# Reading a minibinder's interface with a DNA repair methyltransferase

The starting design is a largely helical, 84-residue minibinder that rests two helices and its N-terminal loop against the methylated-DNA--[protein]-cysteine S-methyltransferase of Lacticaseibacillus. All structures and binding effects described here are computed predictions, with no laboratory measurement behind them.

Target sequence: MTLRSTEISGPNGQWLLVVDDNKVAYIGFPGEDVQDVNKLLRLPVGVTIDDHDVPRKLVTAVTAMVVDDVALSPDNFVENGTPFQQRVWQALRQIPRGQTRTYSELAAAIGQPTAVRAVAHAVATNPVPLAVPCHRVLPKSGSVGQYRGGSKLKAFLLSREGVNPVK

Starting binder sequence: QRYYYDEELYKEMKKAYKKFAKKNKDLEKNKFAKEFFKEMSKNEKLARNPHLMLDYMFDIFYEYSEDDDEYDDAFEDIEDEVYQ

In silico complex, binder last:
């Protein structure tokens, strides 16, 4: 099994785009490499990530999402995770642009209000940020909190949606 | 998902959790989590992918936890081991 990757220019530098056939499987922030992809996707031994042959249509579409905040159909993505993680990511997709939720609100939304730490783990392991808008989840304090791409990038993403979290 | 989620392995781990929980019902919560991690590390498929094992532990433990922080110290230690 072979995945394909390329770099795309975006906020804070070169983002990493990884595809499985014709679907986006991973979006990496500036500074991430294929080792980070292996960890987050839980790739088995023998799976390779080649740095060529990413479909131009996906490169163009994902660049528009990253740079110009263009929404893409979920059909462009494959979201590899456990059933619980997938429920969390689907709930994240329901957070409208310009709104936020706390981790506790997200846990309640999936019908499991006591699972806040498991929800936070699922949010942190989101393979396709922006498409699954994990940047829209904040700690109860209202601060920007943690983000795989860094707190500055999370604040930028929120700010372009009109949201200004407490620092 | 063909290269991440293994439904049969997840069910096997969940069954092992139930058996382990009955056998170890008096263990302190953080020790319980660490000992379960060690027990699951004996399974060759899980040992080869400790990141997957950690994901499954989060899923299984949320199902049975009444408080979201009762395993925090153990998960922190396990996460350090897995991500080093």
């Amino acid at each position: 099994m072979t995945l394909r990757s390329t770099e795309i220019s975006g906020p804070n530098g070169q983002w990493l785009l990884v595809v499985d056939d014709n679907k986006v499987a991973y979006i990496g922030f500036p500074g991430e490499d294929v080792q980070d992809v292996n960890k987050l996707l839980r790739l088995p031994v023998g799976v390779t990530i080649d740095d060529h042959d990413v479909p131009r249509k996906l490169v163009t579409a994902v660049t528009a999402m990253v740079v110009d905040d263009v929404a893409l159909s979920p059909d462009n993505f494959v979201e590899n995770g456990t059933p619980f993680q997938q429920r969390v990511w689907q709930a994240l997709r329901q957070i409208p642009r310009g709104q936020t939720r706390t981790y506790s609100e997200l846990a309640a939304a999936i019908g499991q209000p006591t699972a806040v730490r498991a929800v936070a783990h699922a949010v942190a392991t989101n393979p396709v940020p922006l498409a699954v808008p994990c940047h829209r989840v904040l700690p109860k304090s209202g601060s920007v909190g943690q983000y795989r791409g860094g707190s500055k990038l999370k604040a930028f993403l929120l700010s372009r949606e009109g949201v200004n979290p407490v620092k | 998902q063909r290269y991440y989620y293994d439904e049969e392995l997840y069910k096997e781990m969940k069954k092992a959790y139930k058996k382990f929980a009955k056998k170890n019902k008096d263990l302190e919560k953080n020790k319980f989590a660490k000992e379960f991690f060690k027990e699951m590390s004996k399974n060759e498929k899980l040992a080869r992918n400790p990141h997957l094992m950690l994901d499954y532990m989060f899923d299984i433990f949320y199902e049975y936890s009444e408080d979201d922080d009762e395993y925090d110290d153990a998960f922190e230690d396990i996460e350090d081991e897995v991500y080093q």

The binder's N-terminal loop lies along target Met1 and the stretch from Asn80 to Pro83. Binder helix 4 crosses the middle of the site, from target Arg42 past Thr82 and His121 to Ala118, while helix 5 offers acidic side chains to target Arg117.

Each variant is compared with the parent sequence, meaning the best design up to that point. Residues belong to the binder unless marked as the target's.

## The N-terminal loop and the flanks of the site

What do Gln1Tyr and Asp72Leu do together?

Result: Predicted affinity decreases. In the parent, Gln1 touches target Asn80, and Asp72 in helix 5 forms a salt bridge with target Arg117. Leucine cannot pair with that charge, but the variant has no reliable modelled placement, and neither substitution can be singled out.

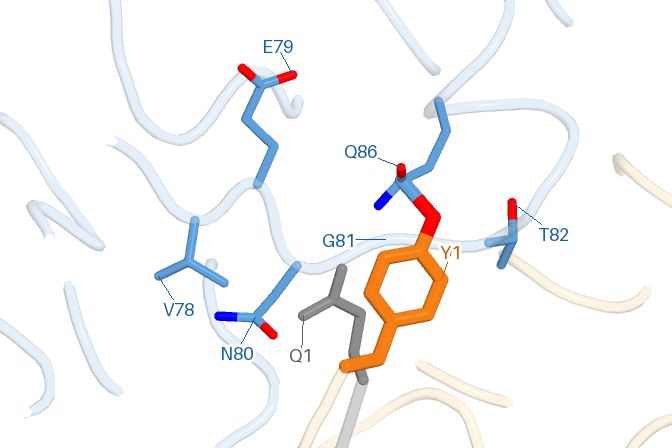
Gln1Tyr near target Asn80 and Gly81, with the old side chain in gray, the new one in orange and target residues in blue. Here and below, any dashes link polar atoms that lie close in one sampled model; a bond that most other predictions lack is treated as absent in the text.

Does Tyr5Val, in the N-terminal loop, make a difference?

Result: The substitution is predicted to be neutral and is not kept. The tyrosine lies against target Thr82 and Pro83, whereas the smaller valine meets target Gly81. Phe58 also picks up target Ala118, so the new contacts may offset the old.

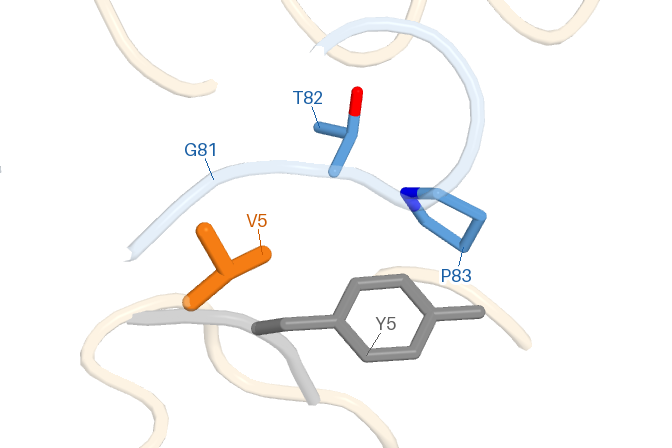
Tyr5Val beside target Gly81, Thr82 and Pro83.

How does Arg48Tyr fare with Tyr62Trp?

Result: Predicted affinity is essentially unchanged, and the parent stays. Position 48, in helix 3, only grazes target Val45 with either side chain. In helix 4, the larger tryptophan keeps target Ala118 and adds Ala115, while Asp55 gains a hydrogen bond to target Gln85, all without evident benefit.

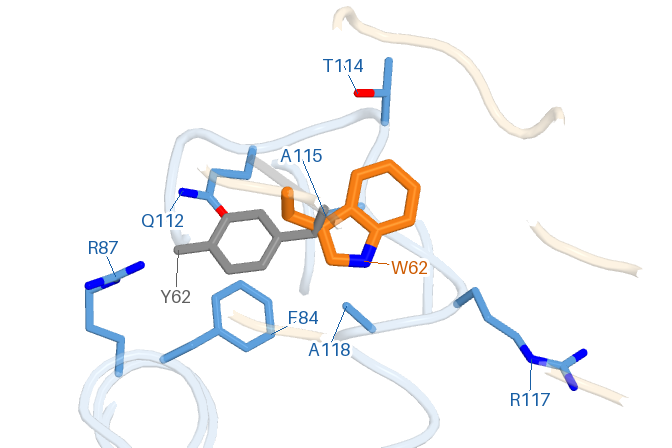
Tyr62Trp among target residues including Phe84, Ala115 and Ala118.

What follows when Glu66Tyr and Glu79Trp replace acids with aromatics?

Result: The pair is predicted to be deleterious. Loop residue Glu66 hardly reaches target Thr114, but Glu79 in helix 5 makes a salt bridge with target Arg117. Losing that bridge is a plausible cause, although the variant's position is too uncertain to show its contacts.

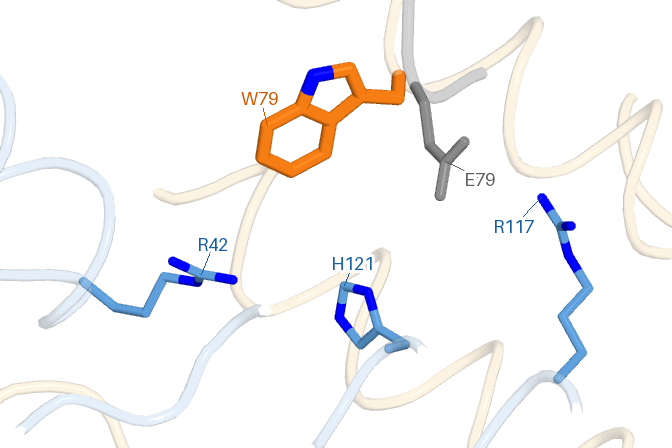
Glu79Trp near target Arg42, Arg117 and His121, with the variant laid onto the parent's pose.

And if Tyr62Trp is paired with Asn49Val?

Result: Predicted affinity is much lower. Loop residue Asn49 hydrogen-bonds to the backbone of target Arg42, which a valine side chain cannot do, and no dependable binding arrangement emerges. Since Trp62 is tolerated alongside Tyr48, suspicion falls on Val49 or on the combination.

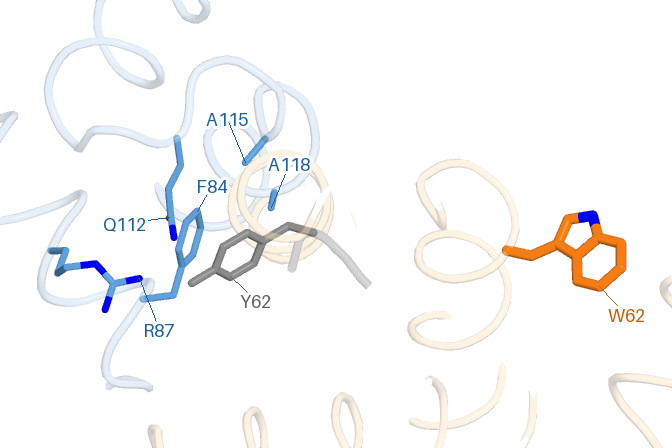
Tyr62Trp near target Phe84, Ala115 and Ala118, with the variant superimposed on the parent's pose.

## Helix 4 and the middle of the site

What is the effect of the neighbouring substitutions Phe58Tyr and Asp59Ala?

Result: Predicted affinity increases greatly, and this variant becomes the parent sequence. Tyr58 keeps the old ring's contacts with target Arg117 and His121 and adds target Ala118. Ala59 still touches target Thr82, but gives up the aspartate's hydrogen bond to it and the contact with target Phe84. Elsewhere, Leu54, Tyr62 and Glu76 engage target His121, Gln112 and Arg117 respectively, while Asp72 loses its salt bridge.

Burying a carboxylate beside a phenyl ring can be costly, so removing it may let the helix settle better. The tyrosine could equally be responsible, as neither substitution is tested alone.

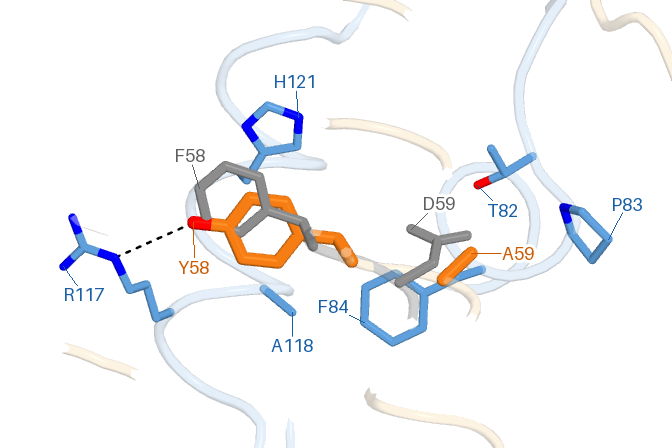
Phe58Tyr and Asp59Ala with target Thr82, Phe84, Arg117, Ala118 and His121.

How does this parent respond to Tyr58Leu and Glu76His?

Result: The combination is predicted to be strongly deleterious. Both original residues lie against target Arg117, and Tyr58 also covers target Ala118 and His121. The variant cannot be placed with confidence. Removing both a flat ring and a negative charge probably leaves a poorer partner for the arginine.

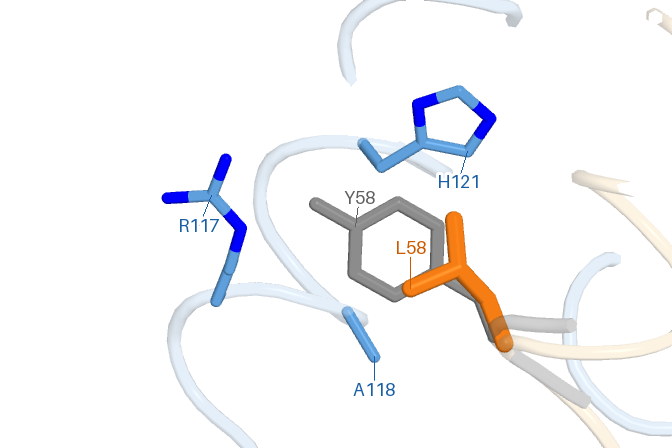
Tyr58Leu beside target Arg117, Ala118 and His121.

Do Leu52Arg and Asp69Asn shift the balance?

Result: Predicted affinity holds about level, and neither is retained. Leu52 in helix 4 touches target Arg42, and Asp69 in helix 5 skims target Thr114; neither replacement keeps a consistent contact. New interactions between Tyr3 and target Asp20, Val78 and Asn80 may compensate.

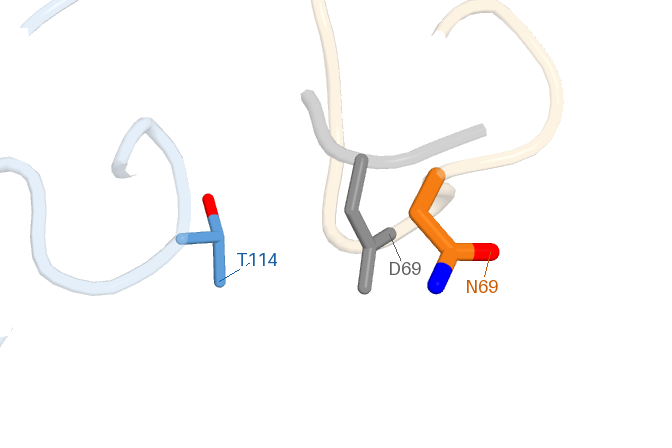
Asp69Asn near target Thr114.

What about Tyr62Trp together with Asp69Ala?

Result: Predicted affinity is higher, and both are carried forward. In this parent, Tyr62 contacts target Phe84, Ala115 and Ala118, with a backbone-mediated hydrogen bond to target Gln112. Trp62 instead rests against target Phe84, Arg87 and Gln112. Position 69 remains at the fringe of target Thr114. Given tryptophan's mixed showing in earlier variants, the gain may depend on the altered helix 4 or on removing the charge at 69.

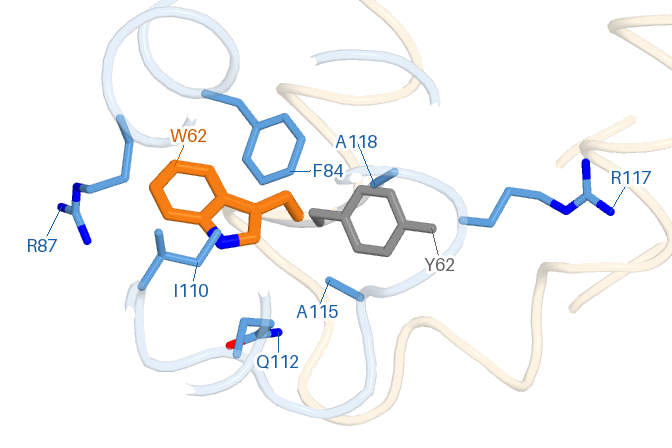
Tyr62Trp with target residues including Phe84, Arg87 and Gln112.

## Helix 5 and the surroundings of target Arg117

What does Asp72Tyr do on its own?

Result: Predicted affinity decreases sharply. Either side chain touches target Arg117, and Tyr58 even gains a hydrogen bond to it. However, Glu76 loses its salt bridge to that arginine, and hydrogen bonds from Tyr4 to target Asn80 and from Asp68 to target Thr114 disappear. A bulky, uncharged residue may disturb this acidic face of the helix, which would also fit the earlier Leu72 variant.

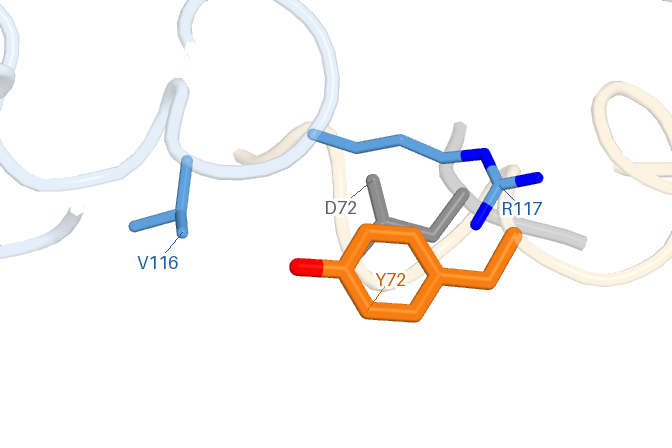
Asp72Tyr beside target Val116 and Arg117.

Further along the helix, how does Glu79Leu fare?

Result: This substitution is predicted to be highly deleterious. The salt bridge to target Arg117 vanishes, leaving a leucine that merely brushes target His121, and Tyr4 loses its hydrogen bond to target Asn80. Together with the Trp79 variant, this suggests that the position needs its negative charge.

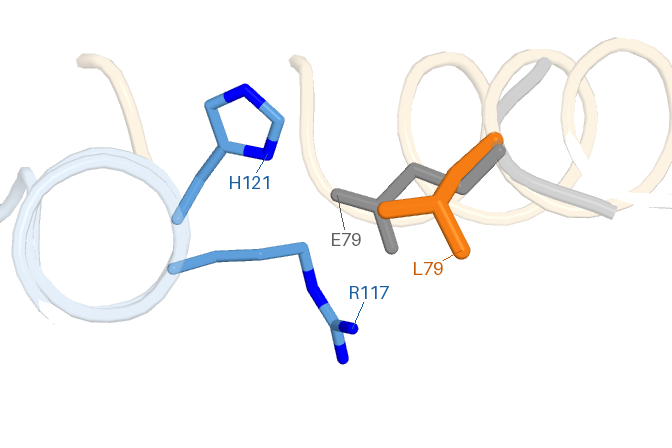
Glu79Leu near target Arg117 and His121.

What happens with Asp68Phe, near the start of the helix?

Result: Predicted affinity increases, and Phe68 joins the parent sequence. Asp68 contacts target Ala115, while the phenyl ring covers both that residue and target Ala118. A backbone-mediated hydrogen bond moves from target Thr114 to Gln112, and Asp72 loses contact with target Arg117. The alanines offer a small nonpolar patch, which probably suits a ring better than a carboxylate.

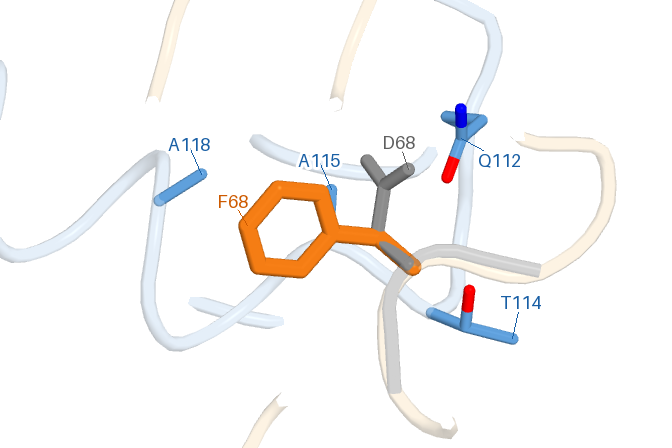
Asp68Phe with target Gln112, Thr114, Ala115 and Ala118.

## The N-terminal loop and the edges of helix 4

What comes of shrinking two aromatics through Tyr4Ser and Trp62Val?

Result: The pair is predicted to be beneficial, and both are kept. Tyr4 lies against target Leu41 and Asn80. Ser4 keeps the latter contact and hydrogen-bonds to the backbone of target Leu41 through its own backbone and its hydroxyl. Val62 retains target Phe84 and Gln112 but no longer reaches target Arg87 or Ile110.

Elsewhere, Tyr3 gains target Leu41 and Leu43, and Ala69 pairs its backbone with that of target Thr114, while positions 62, 65 and 68 lose hydrogen bonds to target Gln112. A small serine may let the loop sit closer, though its share cannot be separated from the valine's.

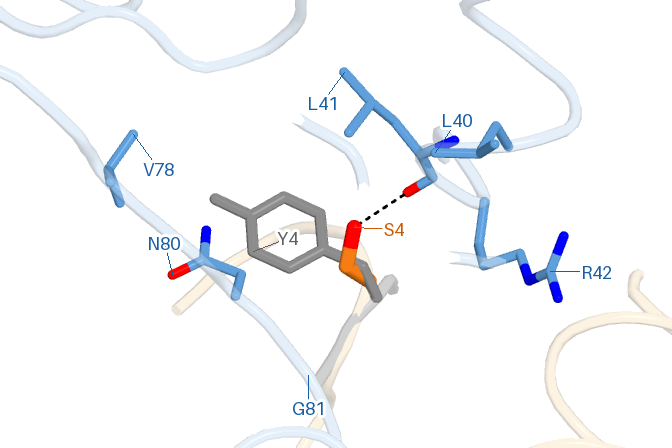
Tyr4Ser among target residues including Leu41, Arg42 and Asn80.

Do the loop substitutions Arg2Met and Asn49Met matter?

Result: Predicted affinity is about the same, so the parent stands. Arg2 touches target Met1, whereas its replacement only skims target Pro44. Met49 exchanges a hydrogen bond to the backbone of target Arg42 for packing against that residue. The bond thus looks dispensable here, and the earlier Val49 result may reflect shape or context.

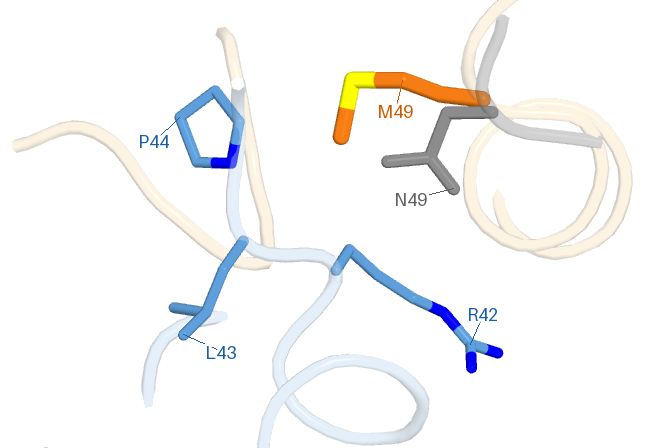
Asn49Met beside target Arg42, Leu43 and Pro44.

What if Tyr3Arg and His51Glu introduce charges?

Result: They are predicted to be neutral and are not adopted. Tyr3 contacts target Met1, Leu41, Leu43 and Asn80 and hydrogen-bonds to target Asp20; Arg3 keeps only target Asn80. In helix 4, Glu51 retains the histidine's contact with target Arg42 but loses target Lys39. The contacts do not explain why these losses cost so little.

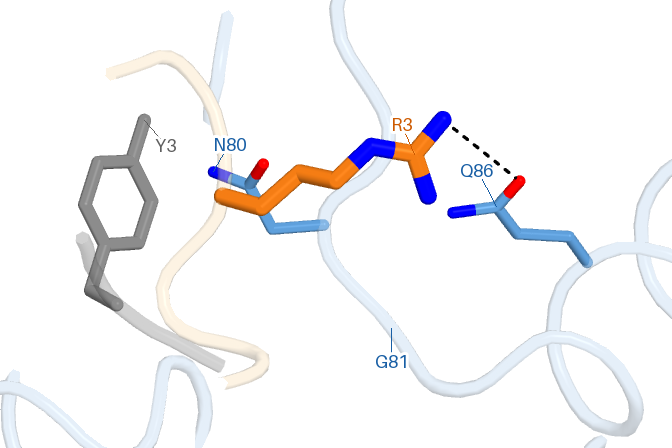
Tyr3Arg near target Asn80, Gly81 and Gln86, with the parent laid onto the variant's pose.

How does the binder take Arg2Ala with Tyr10Val?

Result: Predicted affinity shows no clear change, and the parent is retained. Ala2 has only a glancing contact with target Met1, and Val10 in helix 1 loses the tyrosine's hold on target Pro83. Both positions appear peripheral, although gains elsewhere, including a hydrogen bond from Asp55 to target Gln85, could mask a cost.

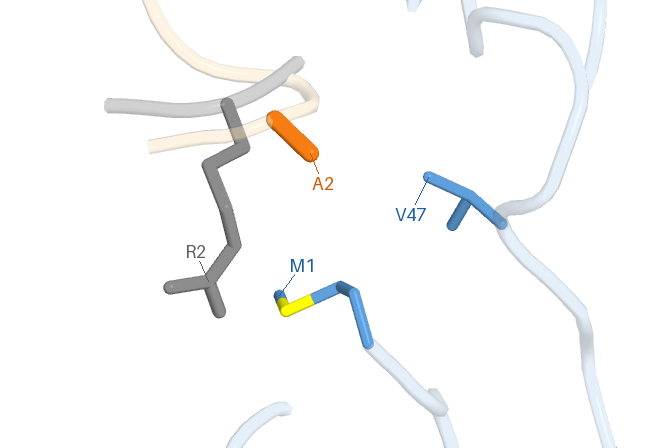
Arg2Ala near target Met1 and Val47.

Where do Tyr5Ser and Leu54Arg lead?

Result: Predicted affinity is lower. Ser5 abandons the tyrosine's contacts with target Gly81, Thr82 and Pro83. In helix 4, Arg54 keeps the leucine's contact with target His121 and adds a hydrogen bond, but Glu79 loses its salt bridge to target Arg117. Either the lost loop packing or the added positive charge near that bridge could be responsible.

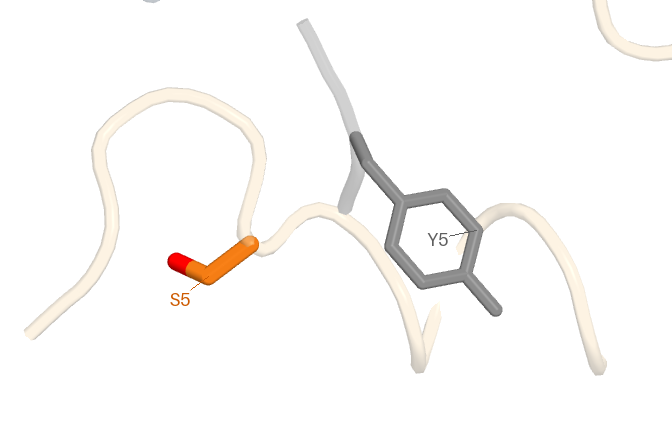
Tyr5Ser with the parent laid onto the variant's pose and no target residue close enough to draw.

What do Gln1Met and Leu54Ile change?

Result: The pair is predicted to be neutral and is not carried forward. Position 1 leaves target Asn80 and just brushes the target's own Met1, while Ile54 scarcely reaches target His121. Around target Arg117, Tyr58 gains a hydrogen bond and Asp72 a contact as Glu76 loses its salt bridge, possibly an even trade.

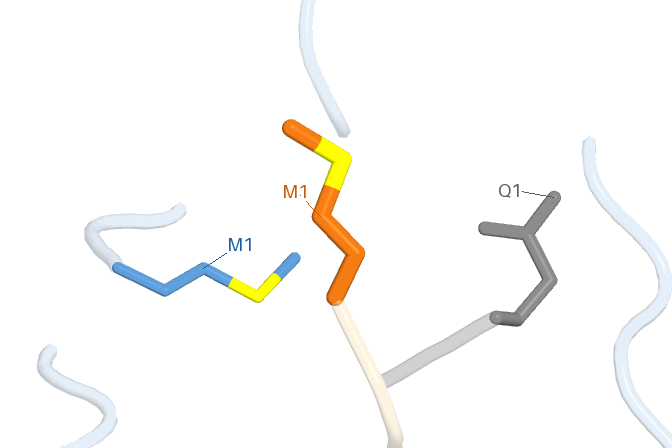
Gln1Met near target Met1, with the parent superimposed on the variant's pose.

## The whole interface

The best design of the series carries Tyr4Ser, Phe58Tyr, Asp59Ala, Tyr62Val, Asp68Phe and Asp69Ala. Its predicted affinity is far higher than the starting design's, and its interface is modelled with confidence.

Final binder sequence: QRYSYDEELYKEMKKAYKKFAKKNKDLEKNKFAKEFFKEMSKNEKLARNPHLMLDYMYAIFVEYSEDFAEYDDAFEDIEDEVYQ

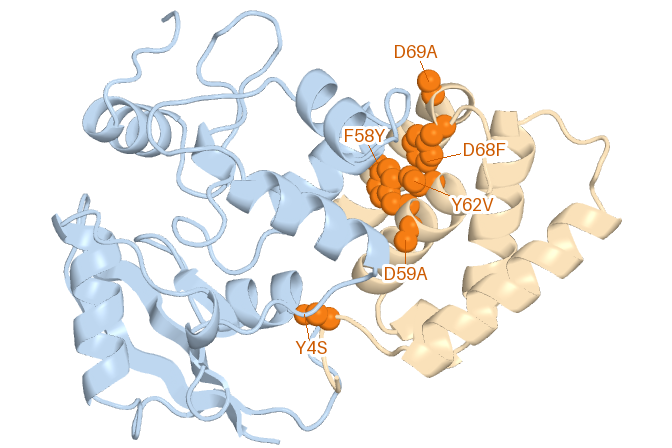
The final complex, with the target in pale blue, the binder in pale orange and side chains that differ from the start as orange spheres.

The predictions favor a binder that meets target Arg117 with both an aromatic ring and negative charge. Tyr58 supplies the ring, while Glu76 and Glu79 supply salt bridges, with the clearest evidence for Glu79. Asp72 is also worth keeping, even without a lasting contact. Nearby, a hydrophobic ring at position 68 suits target Ala115 and Ala118, so each acid on helix 5 must be judged by what it faces.

Along helix 4, the favored design puts a small, uncharged residue at 59 against target Thr82 and a nonpolar one at 62 against target Phe84. Asp55 links target Arg42 and His121, though no variant tests it. In the N-terminal loop, a small hydrogen-bonding residue at 4 fits the backbone of target Leu41. The preferences at 4, 58, 59 and 62 all rest on paired substitutions, as does the apparent tolerance at 2, 3, 10, 51 and 52.

Above all, the predictions argue against bulky, uncharged replacements at 72 or 79. More tentatively, they disfavor losing the ring at 58 along with the acid at 76, placing valine at 49, or combining serine at 5 with arginine at 54.